Side-chain swaps in a nanobody designed against a Bacillota VOC family protein

The starting design was a nanobody that set all three of its binding loops against a VOC family protein from Bacillota. The structures here were computed, and every effect on binding is a prediction drawn from them, not a measurement.

Target sequence: MGPIILVENLERSRDFYERILKQKVLIDFGVNISFEGGLAIHLSSHYDEVHLNKGVSSIIYGSNNAILSFETEELDEIYSDLKQLKVEFVHEIQEAPWGQRGITFYDPDNHVVTIGETMEIVIKHLYHQGLSIDEVVRKTAMPKAFVEETMQLLN

Starting nanobody: EVQLVESGGGVVQPGGSLRLSCAASGFDIGFAHLYWYRQAAGIERELIASINYGGDIAYVDSVKGRFTISRDNSENTMYLQMNSLRAEDTGLYYCAKPQPRIRPAGQPYGPPKFVWGQGTLVTVSS

Here is the predicted structure of the unmutated complex.
């Protein structure tokens, strides 16, 4: 599956996803840039001209009805970088009930982006807090085999 | 530009102590995972100690109780206090920082890439 998000300024959005969000450009088609992992950005005026044919003003940003979801092993460092760049946060670091910390913010065209810790990081942290394997499984709702494999790598 | 510079290595007798420093620039050490590795001649680099951004510390068994990792966020410097040094502790000591990476959720991660320092030599000999 390859989600395409529509953007008003291709260079601005490429800079955001490539430099700030550390995504690798797979192919640059000119008006469409695809990233490793399946995301693509597409110039909204071109997409309307070729596909939607409803006028660029019909393209609505900031609806909050779709989320681009990412993970990192270095959440605090990424958060510090984003804060220095003054991105518009929906929320700063928050911990979900299953123990995963994450941040949510807008891209330059007000698409919602979330970045959470990898579940391996969450499991390692809970283990260091003193939880047993069974307690980690209950807290995170992760498969027991995944939790056990993650704990084995800690050793 | 992220840089790590180790210092504090030297020649010491068995049973002696050394304190290594890892001065960091280009990032705030308080928000990063940081690692100490060592490399003896003819052997791959081995992890010996780590500290994460939450302050969780881990050691390999061979150094537990003898080595202490710490950091000073105001000086942006990580330390390794090495006590009760043995001949097998001889080697080149590196600090390392993983390069931050962001992946679409649910996609596998490949091996981490590190920024390394140049290393500082520790020689334990009588």
């Amino acid at each position: 599956m390859g989600p395409i998000i529509l953007v008003e300024n291709l260079e601005r959005s490429r800079d955001f996803y490539e430099r700030i969000l550390k995504q690798k450009v797979l192919i640059d088609f000119g008006v469409n840039i695809s990233f490793e992992g399946g995301l693509a950005i597409h110039l909204s005026s071109h997409y309307d001209e070729v596909h939607l044919n409803k006028g660029v003003s019909s393209i609505i940003y900031g609806s909050n009805n779709a989320i681009l979801s990412f993970e990192t092993e270095e959440l605090d460092e990424i958060y510090s970088d984003l804060k220095q760049l003054k991105v518009e946060f929906v929320h700063e670091i928050q911990e979900a009930p299953w123990g995963q910390r994450g941040i949510t913010f807008y891209d330059p065209d007000n698409h919602v982006v979330t970045i959470g810790e990898t579940m391996e990081i969450v499991i390692k942290h809970l283990y260091h807090q003193g939880l047993s394997i069974d307690e980690v499984v209950r807290k995170t709702a992760m498969p027991k085999a995944f939790v056990e494999e993650t704990m084995q790598l800690l050793n | 530009e992220v840089q790590l510079v180790e210092s504090g290595g030297g020649v010491v007798q068995p049973g002696g102590s050394l304190r290594l420093s890892c001065a960091a620039s280009g990032f705030d050490i308080g928000f990063a995972h940081l690692y100490w590795y060592r490399q003896a001649a003819g052997i791959e680099r081995e992890l010996i100690a780590s500290i994460n951004y939450g302050g969780d510390i881990a050691y390999v068994d061979s150094v537990k109780g003898r080595f202490t990792i710490s950091r000073d966020n105001s000086e942006n410097t990580m330390y390794l206090q090495m006590n009760s040094l043995r001949a097998e502790d001889t080697g080149l000591y590196y600090c390392a920082k993983p390069q931050p990476r962001i992946r679409p959720a649910g996609q596998p991660y490949g091996p981490p890439k590190f920024v390394w320092g140049q290393g500082t030599l520790v020689t334990v000999s009588s």

Residues are numbered sequentially along each chain, not by an antibody scheme. The nanobody's CDR3 ran along the target strand from Ser69 to Thr72, forming backbone hydrogen bonds and settling its own Ile102 among hydrophobic side chains. CDR1 faced the target's acidic Glu74, Asp76 and Glu77, with binder His33 hydrogen-bonded to Glu74. CDR2 reached the target helix bearing His125 and His128. Each mutant carried one swap in the nanobody and was compared with the parent sequence, meaning the best design up to that point.

Lys97Asn replaced a CDR3 lysine that formed a salt bridge with target Glu77. The modelled interface after this swap was far less stable. The mutant could not be placed reliably on the target, so its contacts are unknown, but losing a positive charge beside an acidic patch is a likely cause.

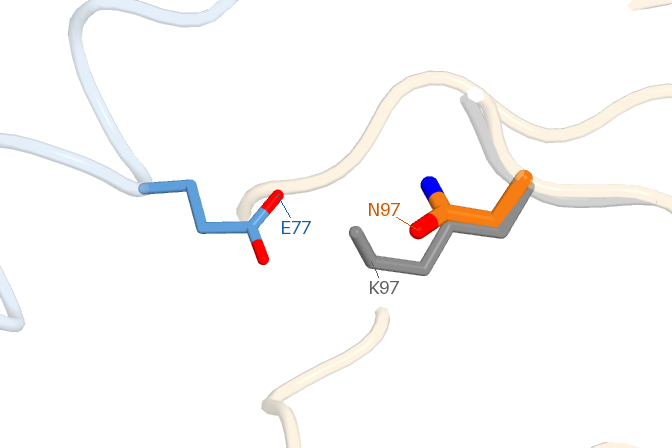
Lys97Asn is overlaid on the parent's pose near target Glu77, with the old side chain gray, the new one orange and the target blue. Throughout, dashed lines are the polar contacts of just the one model drawn; the discussion ignores those that don't recur across predictions.

Phe31Leu altered a CDR1 residue that lay against target Asp76, Glu77 and Ser80 and shared a backbone hydrogen bond with Glu77. For predicted binding, the swap was beneficial, and the mutant became the parent sequence. Leucine kept only the packing against Asp76 and Glu77. A smaller side chain may have fitted this helix more easily, though the contacts alone do not explain the gain.

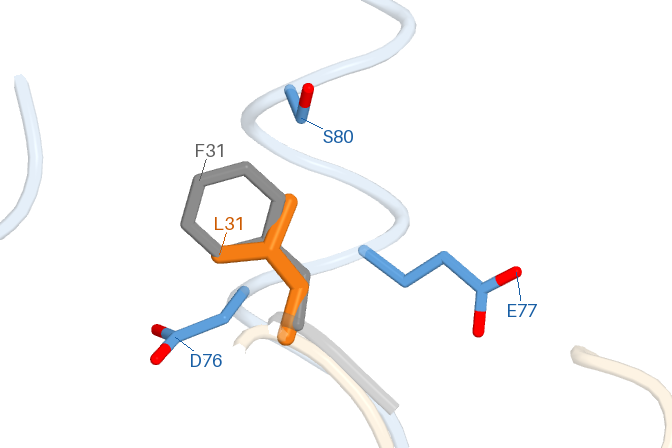
Phe31Leu is shown with target Asp76, Glu77 and Ser80.

Ala105Pro changed a CDR3 alanine that touched target Ser69, Phe70 and Glu71 and was bonded to Ser69 backbone to backbone. With proline in place, computed binding was weaker than for the parent sequence. Of those contacts only Phe70 remained. Proline has no amide hydrogen and restricts the backbone, which probably spoiled the pairing with the target strand.

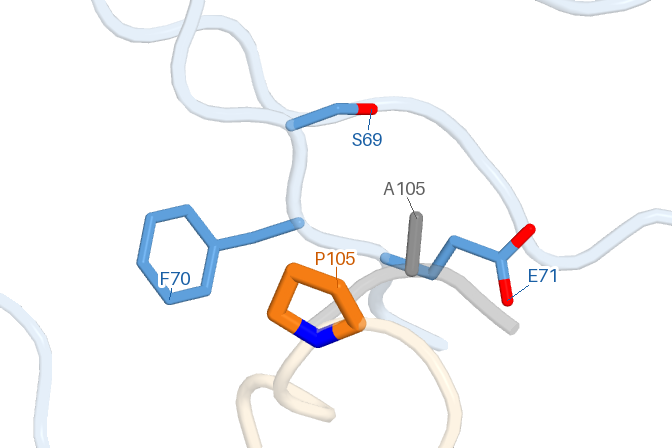
Ala105Pro is shown with target Ser69, Phe70 and Glu71.

Asp56Ile exchanged a CDR2 aspartate that hydrogen-bonded to target His125 and rested against both His125 and His128. The interface was predicted to be about as stable as before, and the parent was retained. Isoleucine touched only His128, suggesting that the bond to His125 was dispensable in this background.

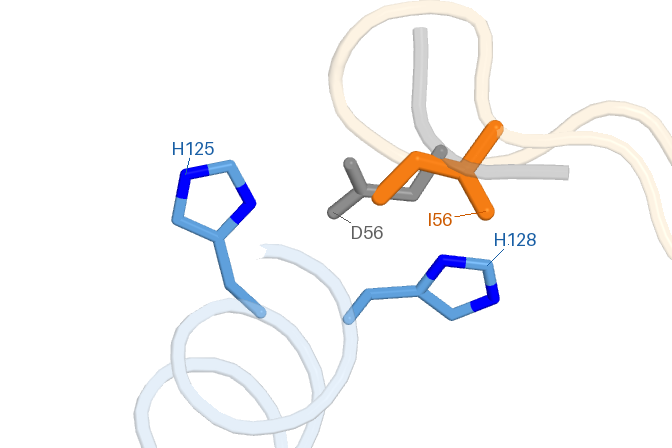
Asp56Ile is shown with target His125 and His128.

Gly54Leu added a side chain at a CDR2 position with no lasting target contact. The swap was beneficial for modelled binding and was carried forward. Leucine lay against target Arg101 and His125, while binder Tyr53 gained contact with target Glu74. The added bulk probably covered surface that glycine could not reach.

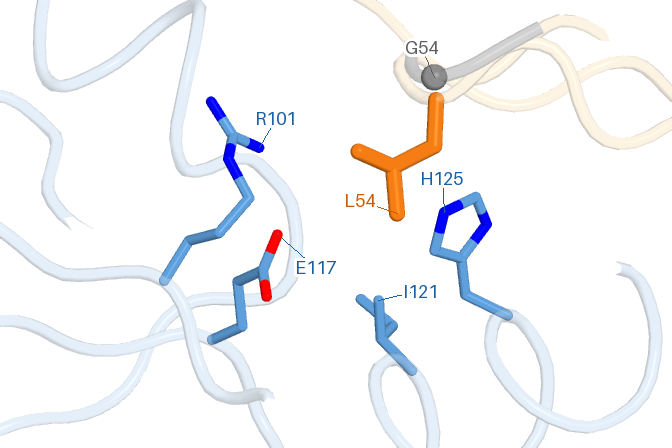
Gly54Leu is shown with target Arg101, Glu117, Ile121 and His125.

Pro104Leu replaced a CDR3 proline that sat against target Gly37 and Phe70. With this leucine in place, predicted binding was stronger, and the mutant became the new parent. The side chain met target Leu39 and Phe70, and binder Gln107 picked up contact with Gly37. Leucine's longer reach plausibly suited this hydrophobic patch.

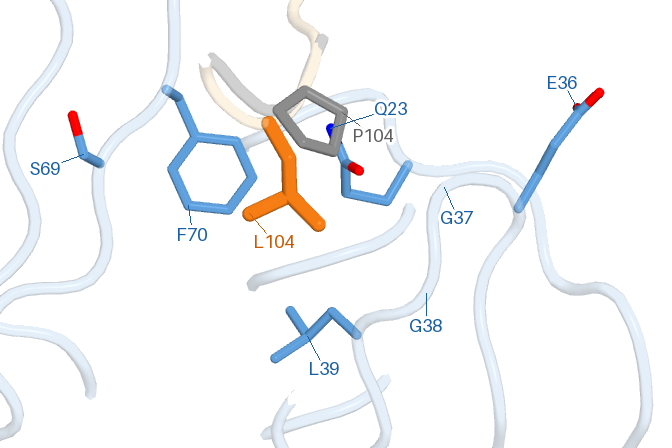
Pro104Leu is shown with target residues including Gly37, Leu39 and Phe70.

Pro98Lys changed a CDR3 proline that only grazed target Glu74. The computed interface was less stable afterward. Lysine formed salt bridges with target Glu73 and Glu74, but binder His33 lost its hydrogen bonds to Glu74. The new charge pairs apparently did not repay the disturbance to that arrangement.

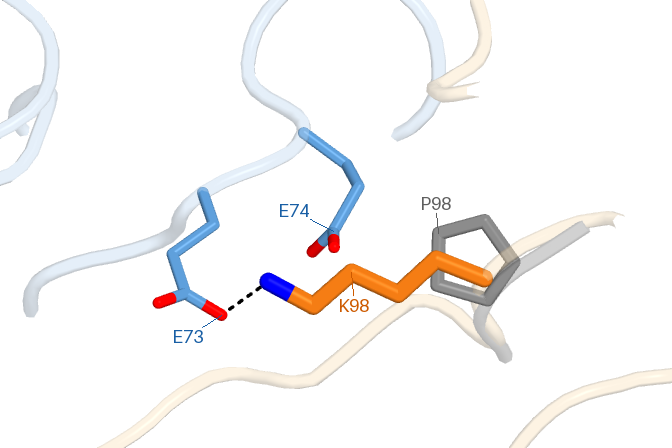
Pro98Lys is shown with target Glu73 and Glu74.

Asp56Ile was then made in the parent carrying Leu54 and Leu104, where the aspartate still engaged target His125 and His128. For predicted binding, the swap was now harmful. Isoleucine again touched only His128, but this time binder His33 lost its hydrogen bonds to target Glu74, and binder Tyr53 lost its packing there. The cost of a swap can evidently depend on the surrounding sequence.

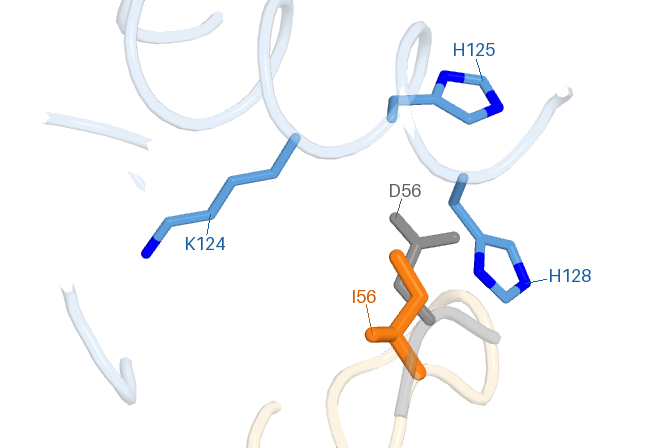
Asp56Ile is shown with target Lys124, His125 and His128.

Asp28Ile altered a CDR1 residue that made no persistent contact with the target. With isoleucine there, expected binding was weaker than for the parent sequence. The new side chain merely brushed target Ser80, and the hydrogen bonds between binder His33 and target Glu74 disappeared, perhaps because CDR1 shifted.

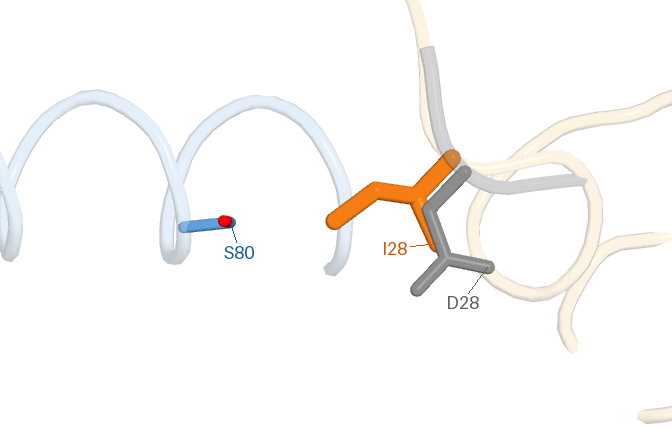
Asp28Ile is shown with target Ser80.

Arg103Asn replaced a CDR3 arginine whose backbone paired with that of target Glu71. The interface was predicted to be far less stable, and no dependable bound arrangement emerged. A backbone bond does not explain why the side chain mattered, although arginine may have supported the loop's shape or complemented the acidic surface.

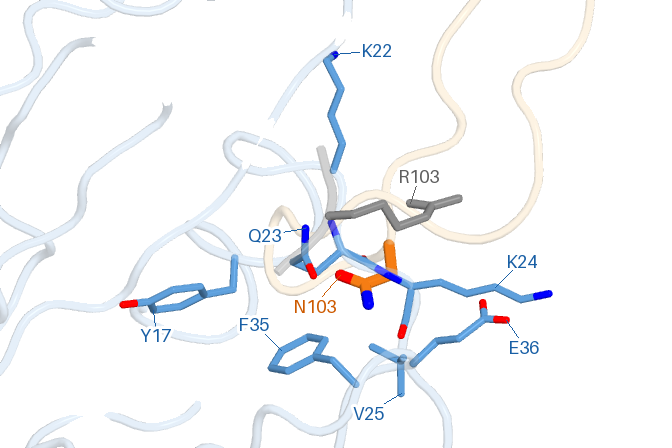
Arg103Asn is overlaid on the parent's pose near target residues including Lys22, Gln23 and Glu36.

Tyr53Lys exchanged a CDR2 tyrosine that lay against target Glu74, Asp76 and Ile121 and hydrogen-bonded to Glu117. For computed binding, the swap was very harmful. Lysine formed a salt bridge with Asp76 but came close to the target's Arg101, and binder His33 lost its hydrogen bonds to target Glu73 and Glu74. Repulsion between the positive charges and the loss of those bonds probably outweighed the bridge.

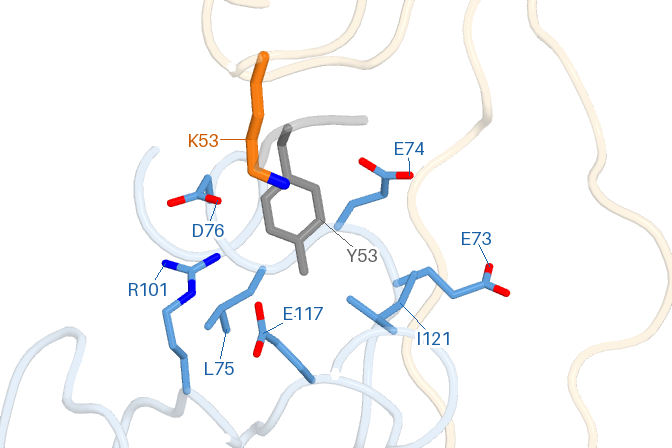
Tyr53Lys is shown with target residues including Asp76, Arg101 and Glu117.

Pro98Phe put an aromatic ring in place of the proline at the edge of target Glu74. With it in place, modelled binding was far weaker than for the parent sequence. Phenylalanine pressed against Glu74, while binder His33 lost its packing and backbone bond there, along with its bond to target Glu73. The ring seems to have crowded out the histidine.

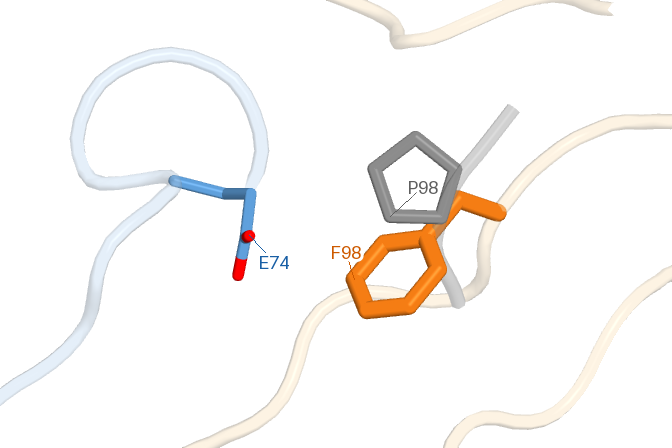
Pro98Phe is shown with target Glu74.

Ser50Thr enlarged a CDR2 serine in glancing contact with target Asn155. The predicted interface was about as stable as before, and the swap was not kept. Threonine only skimmed target Leu154, so the extra methyl group probably had little to engage.

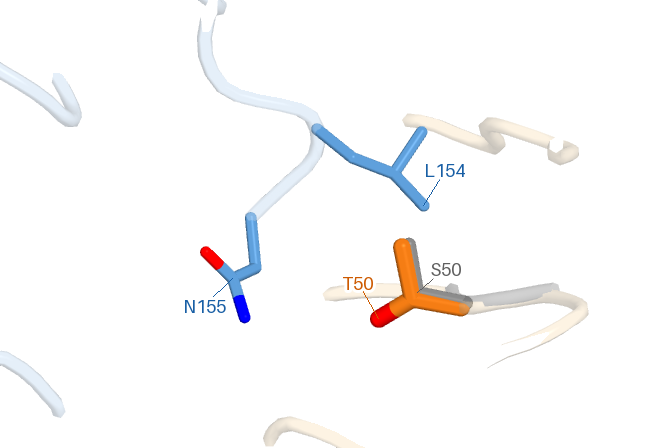
Ser50Thr is shown with target Leu154 and Asn155.

Tyr109Leu replaced a CDR3 tyrosine that hydrogen-bonded to the backbone of target Glu71 and leaned on Glu73 and Thr118. The swap was harmful to predicted binding. Leucine kept only the Glu73 contact, and binder His33 lost its hydrogen bonds to target Glu74. Tyrosine's reach and hydroxyl were probably worth more than the salt bridge that appeared between binder Arg103 and target Glu71.

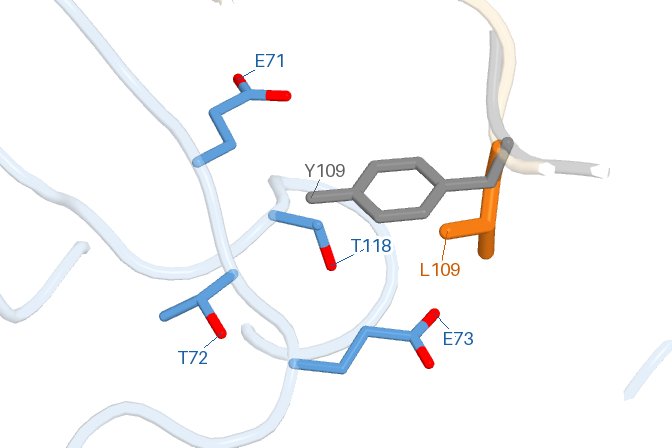
Tyr109Leu is shown with target Glu71, Thr72, Glu73 and Thr118.

Tyr53Asn put a small neutral amide in place of the tyrosine touching target Glu74, Asp76, Glu117 and Ile121. With asparagine there, computed binding was about the same as for the parent sequence, which was retained. Asparagine lay against Asp76 and hydrogen-bonded to it, and binder His33 kept its bonds. This suggests that lysine's penalty here came from more than the missing ring.

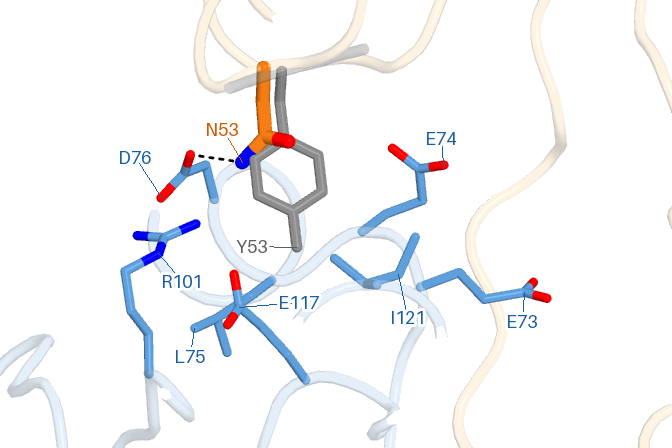
Tyr53Asn is shown with target residues including Glu74, Asp76, Glu117 and Ile121.

Pro98Asp introduced a carboxylate where proline lightly touched target Glu74. The modelled interface was far less stable after the swap. Aspartate sat near the like charge of Glu74, which lost its hydrogen bonds to binder His33 and its contact with binder Pro100. Repulsion probably contributed, but positive, aromatic and negative replacements all disturbed His33, implying a structural role for proline.

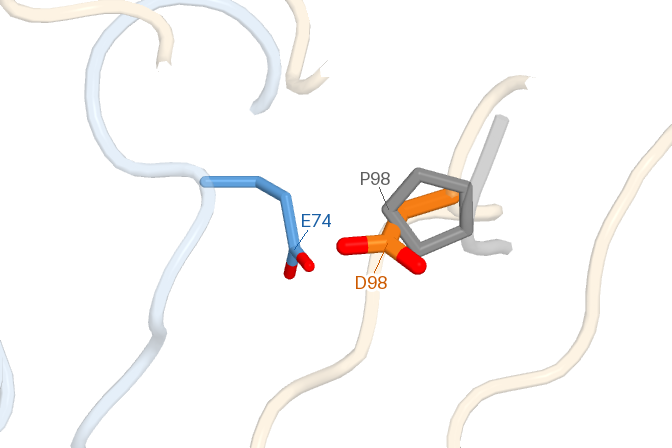
Pro98Asp is shown with target Glu74.

Ile102Asn changed the CDR3 residue nestled among target Leu21, Lys22, Phe70, Ile78 and Ile115. For predicted binding, the swap was severely harmful. Asparagine kept a backbone bond to target Gln23 and added hydrogen bonds to Leu21 and Thr72, but the packing vanished and binder His33 lost its hold on target Glu74. Polar bonds apparently could not replace a filled hydrophobic pocket.

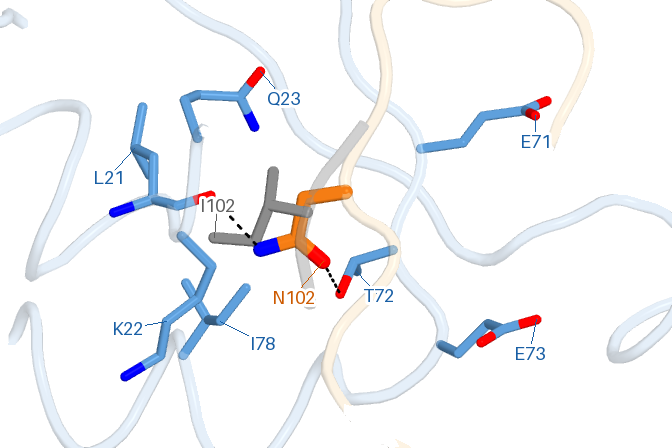
Ile102Asn is shown with target residues including Leu21, Lys22, Thr72 and Ile78.

Ala105His enlarged the alanine that paired with the backbone of target Ser69 and touched Ser69 and Glu71. With histidine in place, expected binding was weaker than for the parent sequence. It preserved those contacts and added a hydrogen bond to Glu71, so the local contacts do not explain the decline. A bond lost between binder His33 and target Glu74 may have contributed.

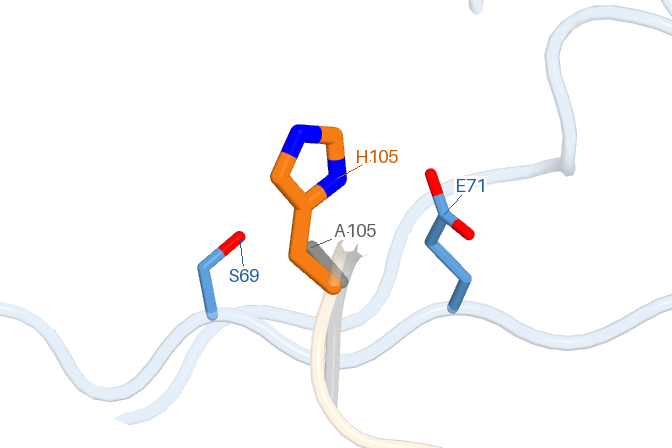
Ala105His is shown with target Ser69 and Glu71.

The best design overall combined Phe31Leu, Gly54Leu and Pro104Leu. It was predicted to bind far better than the starting nanobody, and its interface was modelled with confidence.

Final nanobody: EVQLVESGGGVVQPGGSLRLSCAASGFDIGLAHLYWYRQAAGIERELIASINYLGDIAYVDSVKGRFTISRDNSENTMYLQMNSLRAEDTGLYYCAKPQPRIRLAGQPYGPPKFVWGQGTLVTVSS

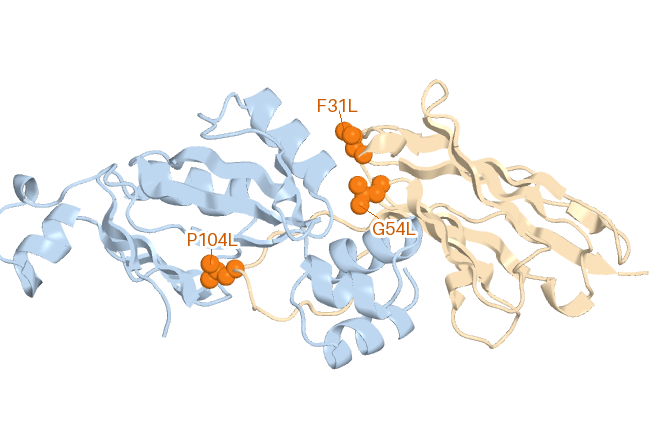
The final complex is shown with the target pale blue, the nanobody pale orange and the side chains of its Leu31, Leu54 and Leu104 as orange spheres.

Against this target, the predictions favor a CDR3 that pairs its backbone with the strand from Ser69 to Thr72 and fills the adjoining pocket with a hydrophobic residue such as binder Ile102. In the same loop they favor a small alanine at 105, arginine at 103, tyrosine at 109 and a lysine at 97 facing target Glu77. Leucine suits binder position 31 against the acidic helix, position 54 against target His125, and position 104 against target Leu39 and Phe70. Binder position 53 accepts a neutral hydrogen-bonding side chain, tyrosine or asparagine, and aspartate is the safer choice at 56.

The predictions disfavor a polar residue at binder position 102, a positive charge at 53, proline or added bulk at 105, and replacement of Pro98. They also favor leaving the hydrogen bonds between binder His33 and target Glu74 undisturbed, since many of the poorer mutants lost them, even when they gained salt bridges elsewhere.